An isoleucine sits at the end of one of the target's strands, a greasy side chain just ahead of an arginine and three acidic residues in a row. The target is a DUF6894 domain-containing protein from Sphingomonadales, and its partner here is a 94-residue minibinder. Every structure below is computed, as is every verdict on whether binding rises, falls or holds; nothing is measured.

The target's sequence: MADTYPPRSYYFHVRNGQGLIRDEEGQMVSPDKSIRQIAIEGARSVMAADVLEGFLDLSGQIEVDDDRHATILTVRFDEAIVMK

The starting binder: QRPERFNFSATLPPDAAGRVTSRNFLLTRFADGTVRARDVRFRERDGGRDPLEIGPIEQEAPNVYSADVRVVSSGQRYRVRFDLETLEATAEIL

In silico complex, binder last:
């Protein structure tokens, strides 16, 4: 049988200059998906919405917790985009 | 001259299925006094299965704003009130 196997819940919190915006719903992620890539895309989505309001704060980050609520990964906003 | 940003979490009263959820809002108050609110979801999953439609922001007091919001997936409507001084938000079903 495949050992990796059921999806697990992960929580993608957003930290900005005002504090932590908690992801209370979480999302089920299949083992064949990259948690880091999901966090990168989430960071880009948050930044895109901020830019539409005329705001960009590169000091923000995504903090990913697993279903035991331990932080397993962080992705800074400045790691998710290319500045030129 | 810089805009002010405010994070809010509001617990939405139960929907018709009895589910209670929390939603995150980011409010921005601009130098000209304009206030905008945005539903802060990490990203839309599966094409935005449960987005919010946020209506016009109304000012109820110097630091209190409200908006009617609609959960697109269910049609459920709420009035969300934001207190920019206490950083508390509340929601009531409409």
């Amino acid at each position: 049988m495949a050992d990796t196997y059921p999806p697990r819940s992960y929580y993608f919190h957003v930290r900005n200059g005002q504090g932590l915006i908690r992801d209370e719903e979480g999302q089920m992620v299949s083992p064949d998906k990259s948690i880091r890539q999901i966090a990168i895309e989430g960071a880009r989505s948050v930044m895109a919405a901020d830019v539409l309001e005329g705001f960009l704060d590169l000091s923000g980050q995504i903090e990913v917790d697993d279903d035991r609520h331990a932080t397993i990964l962080t992705v800074r906003f400045d790691e998710a985009i290319v500045m030129k | 001259q810089r805009p002010e940003r405010f994070n809010f979490s509001a617990t939405l009263p139960p929907d018709a299925a009895g589910r209670v959820t929390s939603r995150n809002f980011l409010l921005t108050r601009f130098a000209d006094g304009t206030v905008r609110a945005r539903d802060v979801r990490f990203r839309e999953r599966d094409g935005g299965r449960d987005p919010l439609e946020i209506g016009p922001i109304e000012q109820e007091a110097p630091n209190v704003y409200s908006a009617d919001v609609r959960v697109v997936s269910s049609g459920q409507r709420y009035r969300v009130r934001f207190d920019l001084e206490t950083l508390e938000a509340t929601a009531e079903i409409l």

That isoleucine is the target's I21, and the acidic loop is D23, E24 and E25. Nearby, a target helix presents D50 and E53. Each step mutates the best design so far and is compared with it.

Is T to R at position 34 expected to raise or lower affinity? It is expected to lower it. The binder's T34 lies on its third strand with no lasting hold on the target, and the arginine variant cannot be placed reliably. The contacts don't explain the loss.

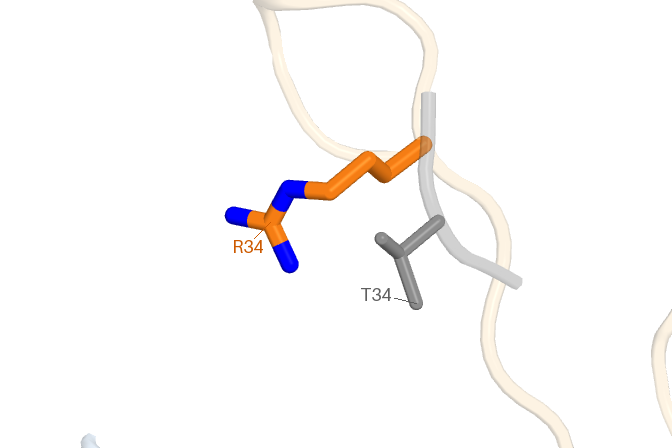
T to R at position 34, with no target residue near enough to draw; in close-ups the old side chain is gray, the new one orange and target residues blue. Only one of the repeated predictions is pictured each time, with dashes for its possible hydrogen bonds; the text goes by what most predictions agree on, which may be fewer bonds.

Is N to L at position 7 an upgrade? No, it is a large predicted downgrade. On the binder's first strand, N7 hydrogen bonds to the target's N16 and rests against Q18 and I21. Leucine is similar in size, but its side chain cannot hydrogen bond, which may be why no convincing complex emerges.

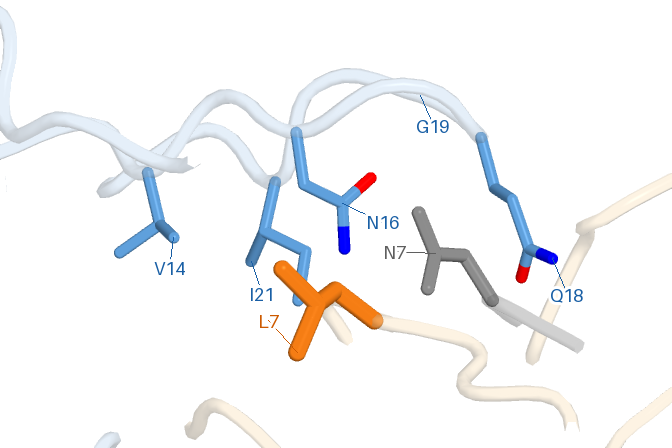
N to L at position 7, beside the target's N16, Q18 and I21.

What do V to W at position 40 and R to S at position 45 do to complex formation? It is predicted to be strongly disfavoured, and the binder's placement becomes uncertain. Both are loop positions: V40 leans on the target's I21, while R45 forms salt bridges with D23 and E25 and a hydrogen bond to G26's backbone. Added bulk, lost charge or both could be responsible.

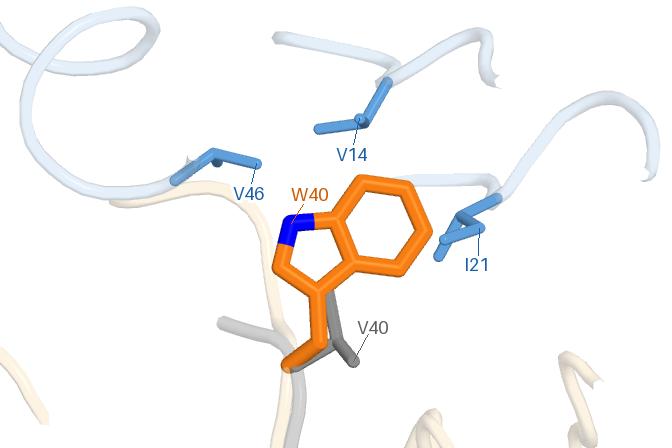
V to W at position 40, laid onto the earlier pose near the target's V14, I21 and V46.

Would F to A at position 8 and L to I at position 26 make the binder better? Probably, yes, the prediction says, and both are carried forward. Position 8, on the first strand, stays out of the interface. On the second strand, L26 only grazes the target's N16 and D50, whereas I26 meets its I21, a natural hydrophobic pairing. The binder's S22 and R49 also reach the target's E24 and E25, respectively. Neither mutation can take sole credit.

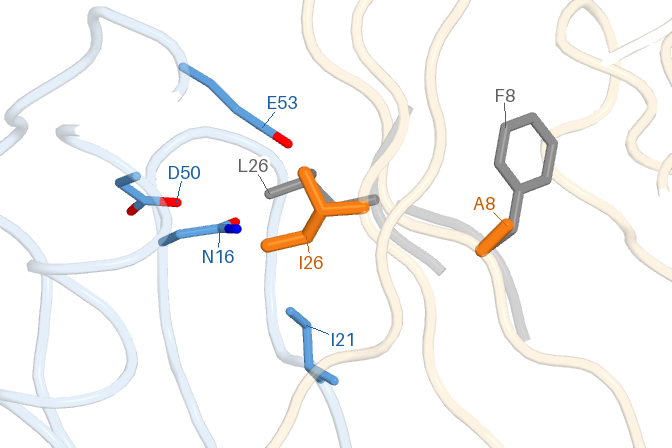
L to I at position 26 and F to A at position 8, with the target's N16, I21, D50 and E53.

Where does the variant with S to T at position 22 and F to V at position 42 stand against the best design so far? It is ahead in predicted binding, and both mutations stay. T22 keeps the serine's contact with the target's E24. On the fourth strand, V42 still touches the target's F12 and G42, gives up I38 and I62, and gains a backbone hydrogen bond to Q27. The binder's R41 replaces R49 as a partner for the target's E25, and its F30 reaches E53. The smaller side chain may let the strand settle differently, though it is not tested alone.

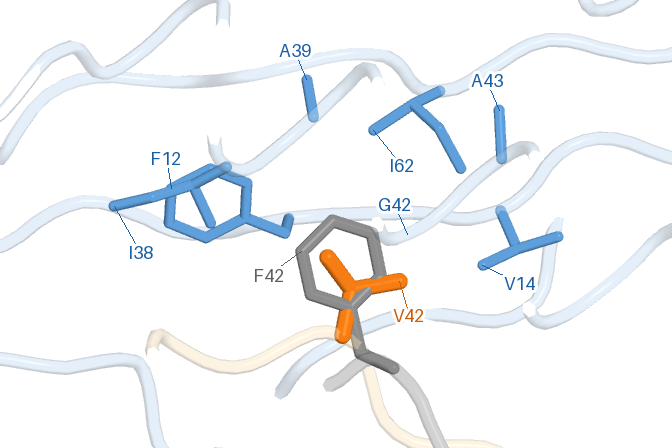
F to V at position 42, among the target's F12, I38, G42 and I62.

Are V to F at position 40 and D to L at position 46 expected to enhance or reduce affinity? They are expected to reduce it sharply. Where valine only brushes the target's V14 and I21, F40 presses against both and V46. L46 reaches the target's Q27 and I38, which the aspartate does not. But the binder's I26 loses I21, and its R38 and V42 lose hydrogen bonds. The new hydrophobic contacts seem to displace more useful ones.

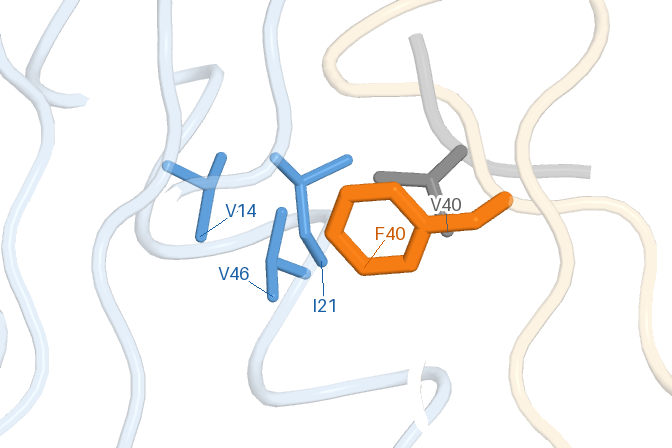
V to F at position 40, facing the target's V14, I21 and V46.

Is T to E at position 28 an upgrade? No, it is modelled as a steep downgrade, with no trustworthy arrangement of the complex. T28, on the binder's second strand, hydrogen bonds to the target's E53. Glutamate would trade that hydroxyl for a negative charge near E53 and D50, so repulsion is a likely cause.

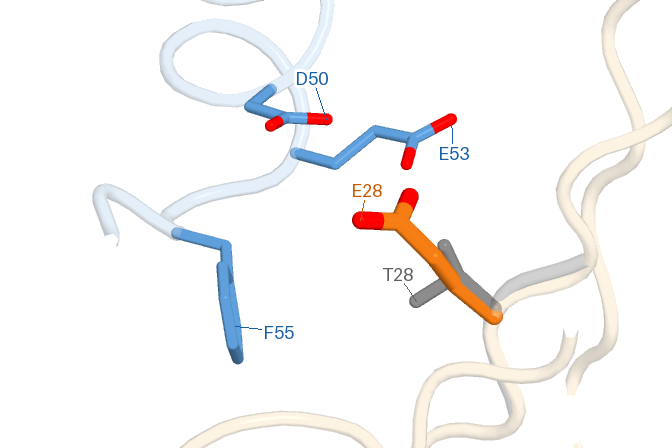
T to E at position 28, laid onto the earlier pose near the target's D50, E53 and F55.

How does P to V at position 3 affect complex formation? It is predicted to leave it about the same, so the proline stays. This loop residue only skims the target's E53, and valine drops even that, apparently at little cost.

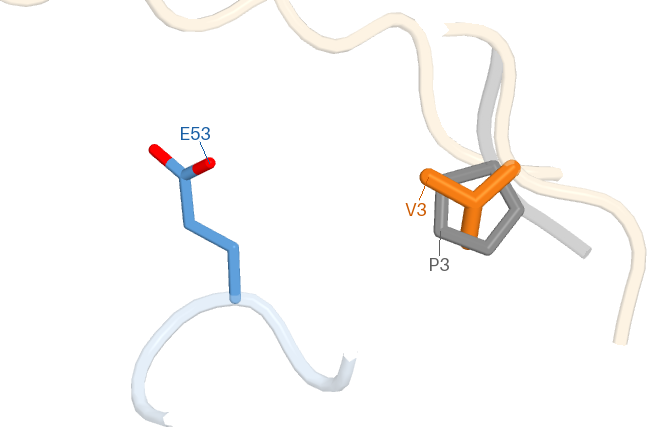
P to V at position 3, near the target's E53.

Would F to H at position 6 and R to L at position 43 improve the binder? Probably not; it looks worse in the prediction. Either ring at position 6 just grazes the target's Q18. R43, on the fourth strand, forms salt bridges with the target's D23 and E25 and lies against Q27. Leucine keeps none of this, and the binder's neighbouring E44 loses its hold on Q27 and K33. The missing charge is the likelier cause, though the mutations are not separated.

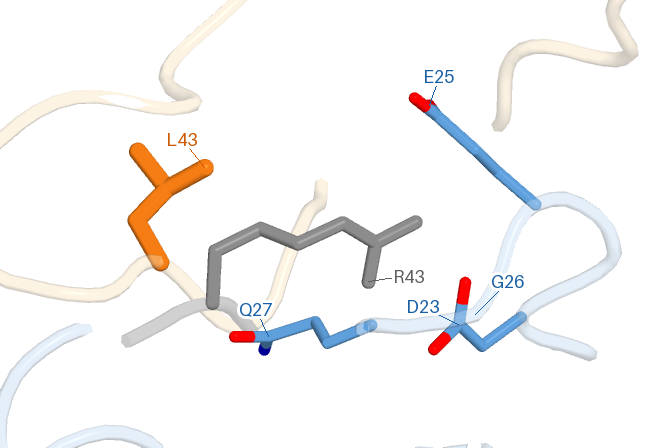
R to L at position 43, beside the target's D23, E25, G26 and Q27.

Where does R to N at position 5 leave the design? Far behind the best design so far in predicted binding. From the first strand, R5 lies along the target's Q18 and F55 and forms salt bridges with D50 and E53. Asparagine keeps F55 and makes a backbone hydrogen bond with Q18, but is short and neutral. The binder's R36 picks up E53 as T28 lets go, which appears to be poor compensation.

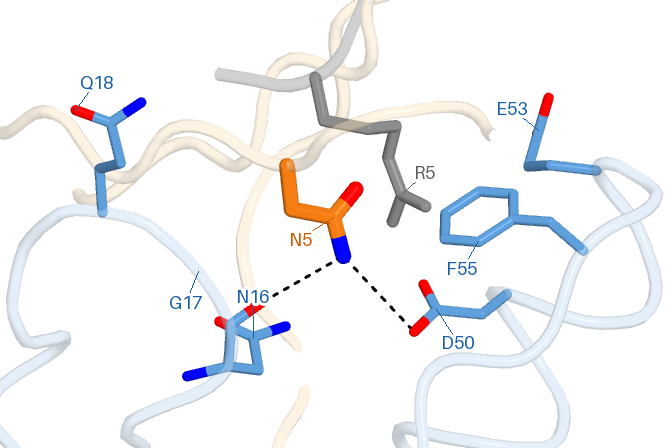
R to N at position 5, with the target's Q18, D50, E53 and F55.

Should N to L at position 7 with R to Y at position 43 raise or lower affinity? The pair is expected to lower it greatly. L7 spreads over the target's R15, N16, G19, L20 and I21, without the hydrogen bond to N16. Y43 abandons the acidic loop for the target's F12 and G42, bonding to F12's backbone. The binder shifts, and its T22, N24 and I26 lose contacts, suggesting that the original polar pairings help position it.

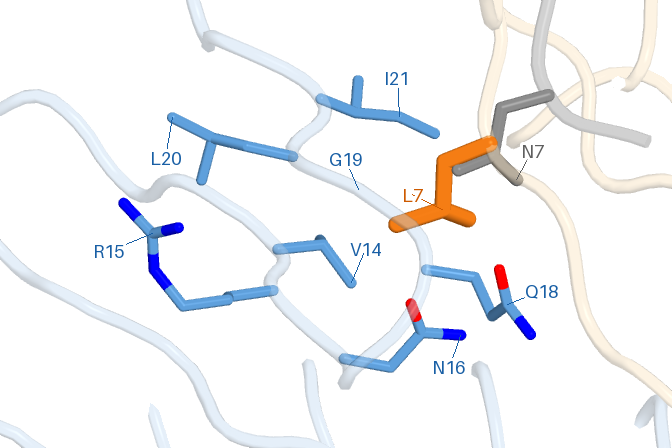
N to L at position 7, against the target's N16, G19, L20 and I21.

Are N to D at position 7 and E to K at position 44 an upgrade? No, they are a major predicted downgrade. Aspartate lacks asparagine's side-chain hydrogen bond donor and hardly meets the target's N16 and Q18. The binder's loop residue E44 has a salt bridge with the target's K33, a contact with I38 and a backbone hydrogen bond to Q27. K44 instead pairs with D23 and leans on Q27, while the binder shifts and its R43 loses D23.

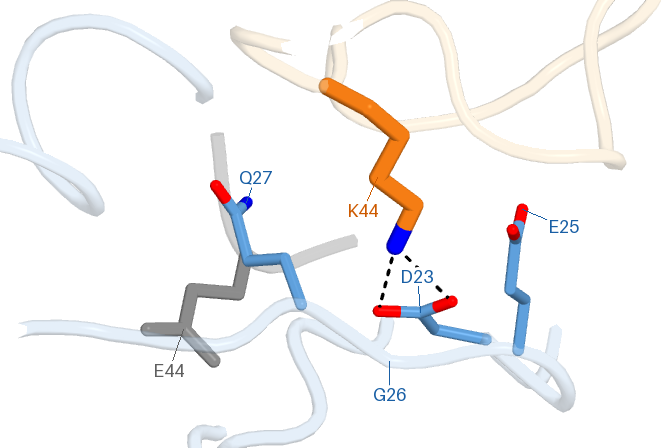
E to K at position 44, with the old binder laid onto the new pose near the target's D23, E25 and Q27.

What happens to complex formation with R to F at position 36 and E to K at position 44? It is predicted to be disfavoured. R36, on the third strand, has only a faint contact with the target's E53, and phenylalanine has none that lasts. K44 merely brushes the target's Q27, while the binder's R41 and R43 lose salt bridges to E25 and D23. Reversing the charge at 44 plausibly unsettles this whole stretch.

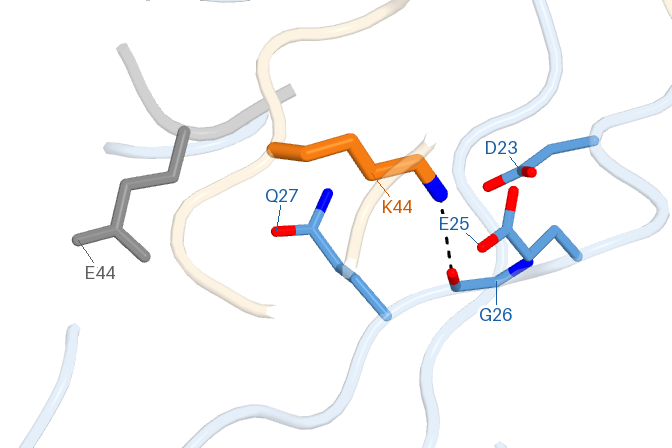
E to K at position 44, with the old binder laid onto the new pose beside the target's D23, G26 and Q27.

Would N to S at position 7 and F to L at position 30 make a better binder? Probably not; the prediction looks much worse. S7 still touches the target's I21, but seems too short to bond with N16. On the second strand, L30 loses the phenylalanine's contact with the target's E53. Both may contribute, though every replacement for N7 so far forfeits the same hydrogen bond.

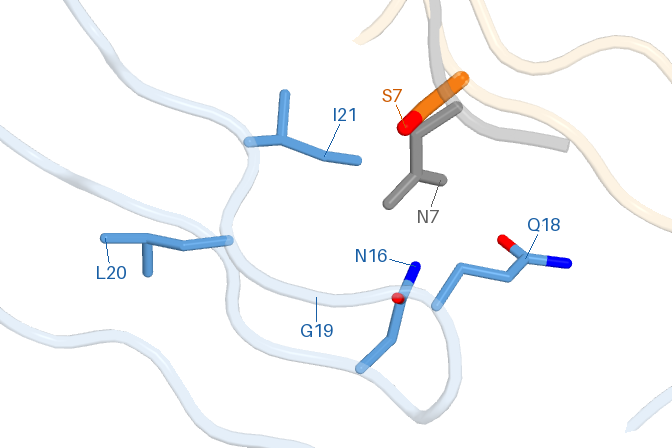
N to S at position 7, near the target's N16, Q18 and I21.

How does E to D at position 85 compare with the best design so far? It comes out ahead in predicted binding and is kept. Neither acid in this loop engages the target. Elsewhere, the binder's T21 reaches the target's E25, R43 swaps its E25 salt bridge for a hydrogen bond to G26's backbone, and V42 loses its bond to Q27. These mixed changes offer no clear explanation.

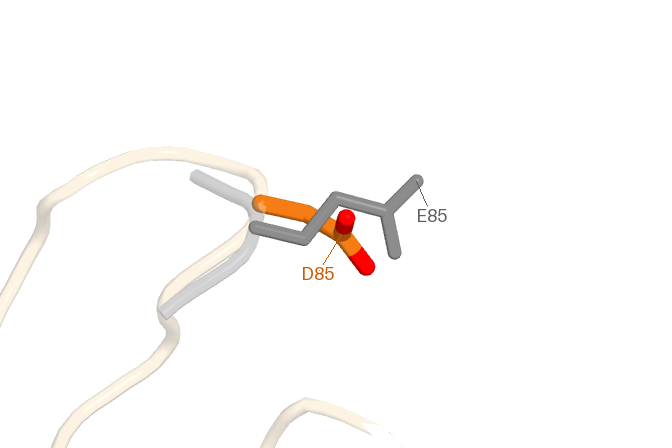
E to D at position 85, with no target residue near enough to draw.

Are R to K at position 41 and E to L at position 44 expected to strengthen or weaken affinity? They are expected to weaken it considerably. On the fourth strand, K41 stays positive but loses the arginine's salt bridge with the target's E25. L44 keeps the target's Q27 and I38 but cannot pair with K33, and the binder's R43 loses D23 and G26. Preserving the packing at 44 appears insufficient when these charge pairs go.

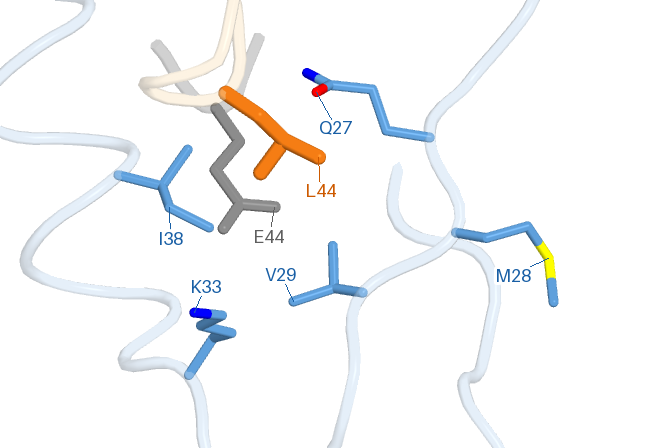
E to L at position 44, beside the target's Q27, K33 and I38.

Is E to R at position 44 an upgrade? No, it is a predicted downgrade. Arginine retains none of the glutamate's contacts with the target's Q27, K33 and I38, and the binder's R41 loses E25, although R49 picks it up. Every replacement at 44 gives up the K33 salt bridge, which suggests that this spot favours an acid.

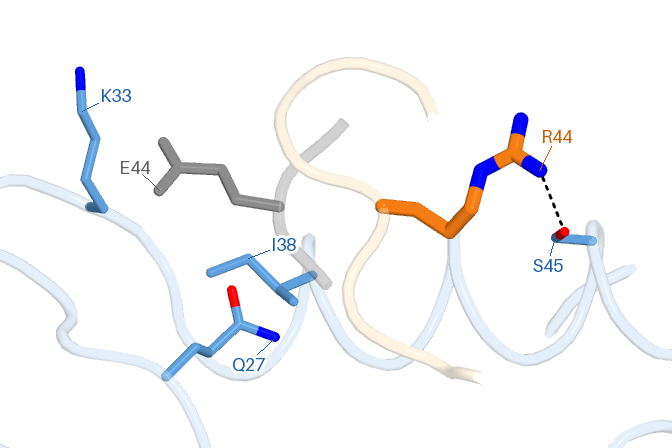
E to R at position 44, with the target's Q27, K33, I38 and S45.

The best design overall carries F to A at position 8, S to T at position 22, L to I at position 26, F to V at position 42 and E to D at position 85. It is predicted to bind far better than the start, with a confidently modelled interface.

Its sequence: QRPERFNASATLPPDAAGRVTTRNFILTRFADGTVRARDVRVRERDGGRDPLEIGPIEQEAPNVYSADVRVVSSGQRYRVRFDLDTLEATAEIL

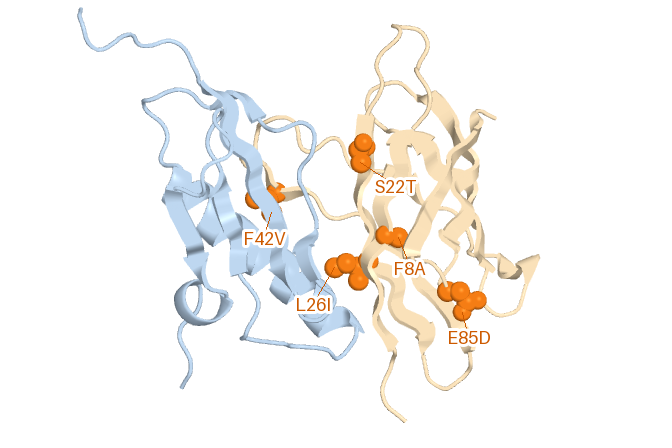
The whole final complex, with the target pale blue, the binder pale orange and side chains that differ from the start as orange spheres.

For this target, the predictions favour a binder that matches charges locally. Arginines at binder positions 5 and 38 meet the target's D50 and E53, and those at 41 and 43 meet E25 and D23, while a glutamate at 44 pairs with K33. They also favour neutral hydrogen bonders: asparagine at 7 for the target's N16, asparagine at 24 for R22's backbone, and threonine at 28 for E53. Modest hydrophobic side chains complete the fit, with isoleucine at 26 against the target's I21 and valine at 42 against F12 and G42.

The predictions argue against replacing the binder's N7, removing the charge at 5 or 43, putting an acid at 28, or giving up the acid at 44. Large aromatics at 40 also look risky, although they are only tried alongside other mutations.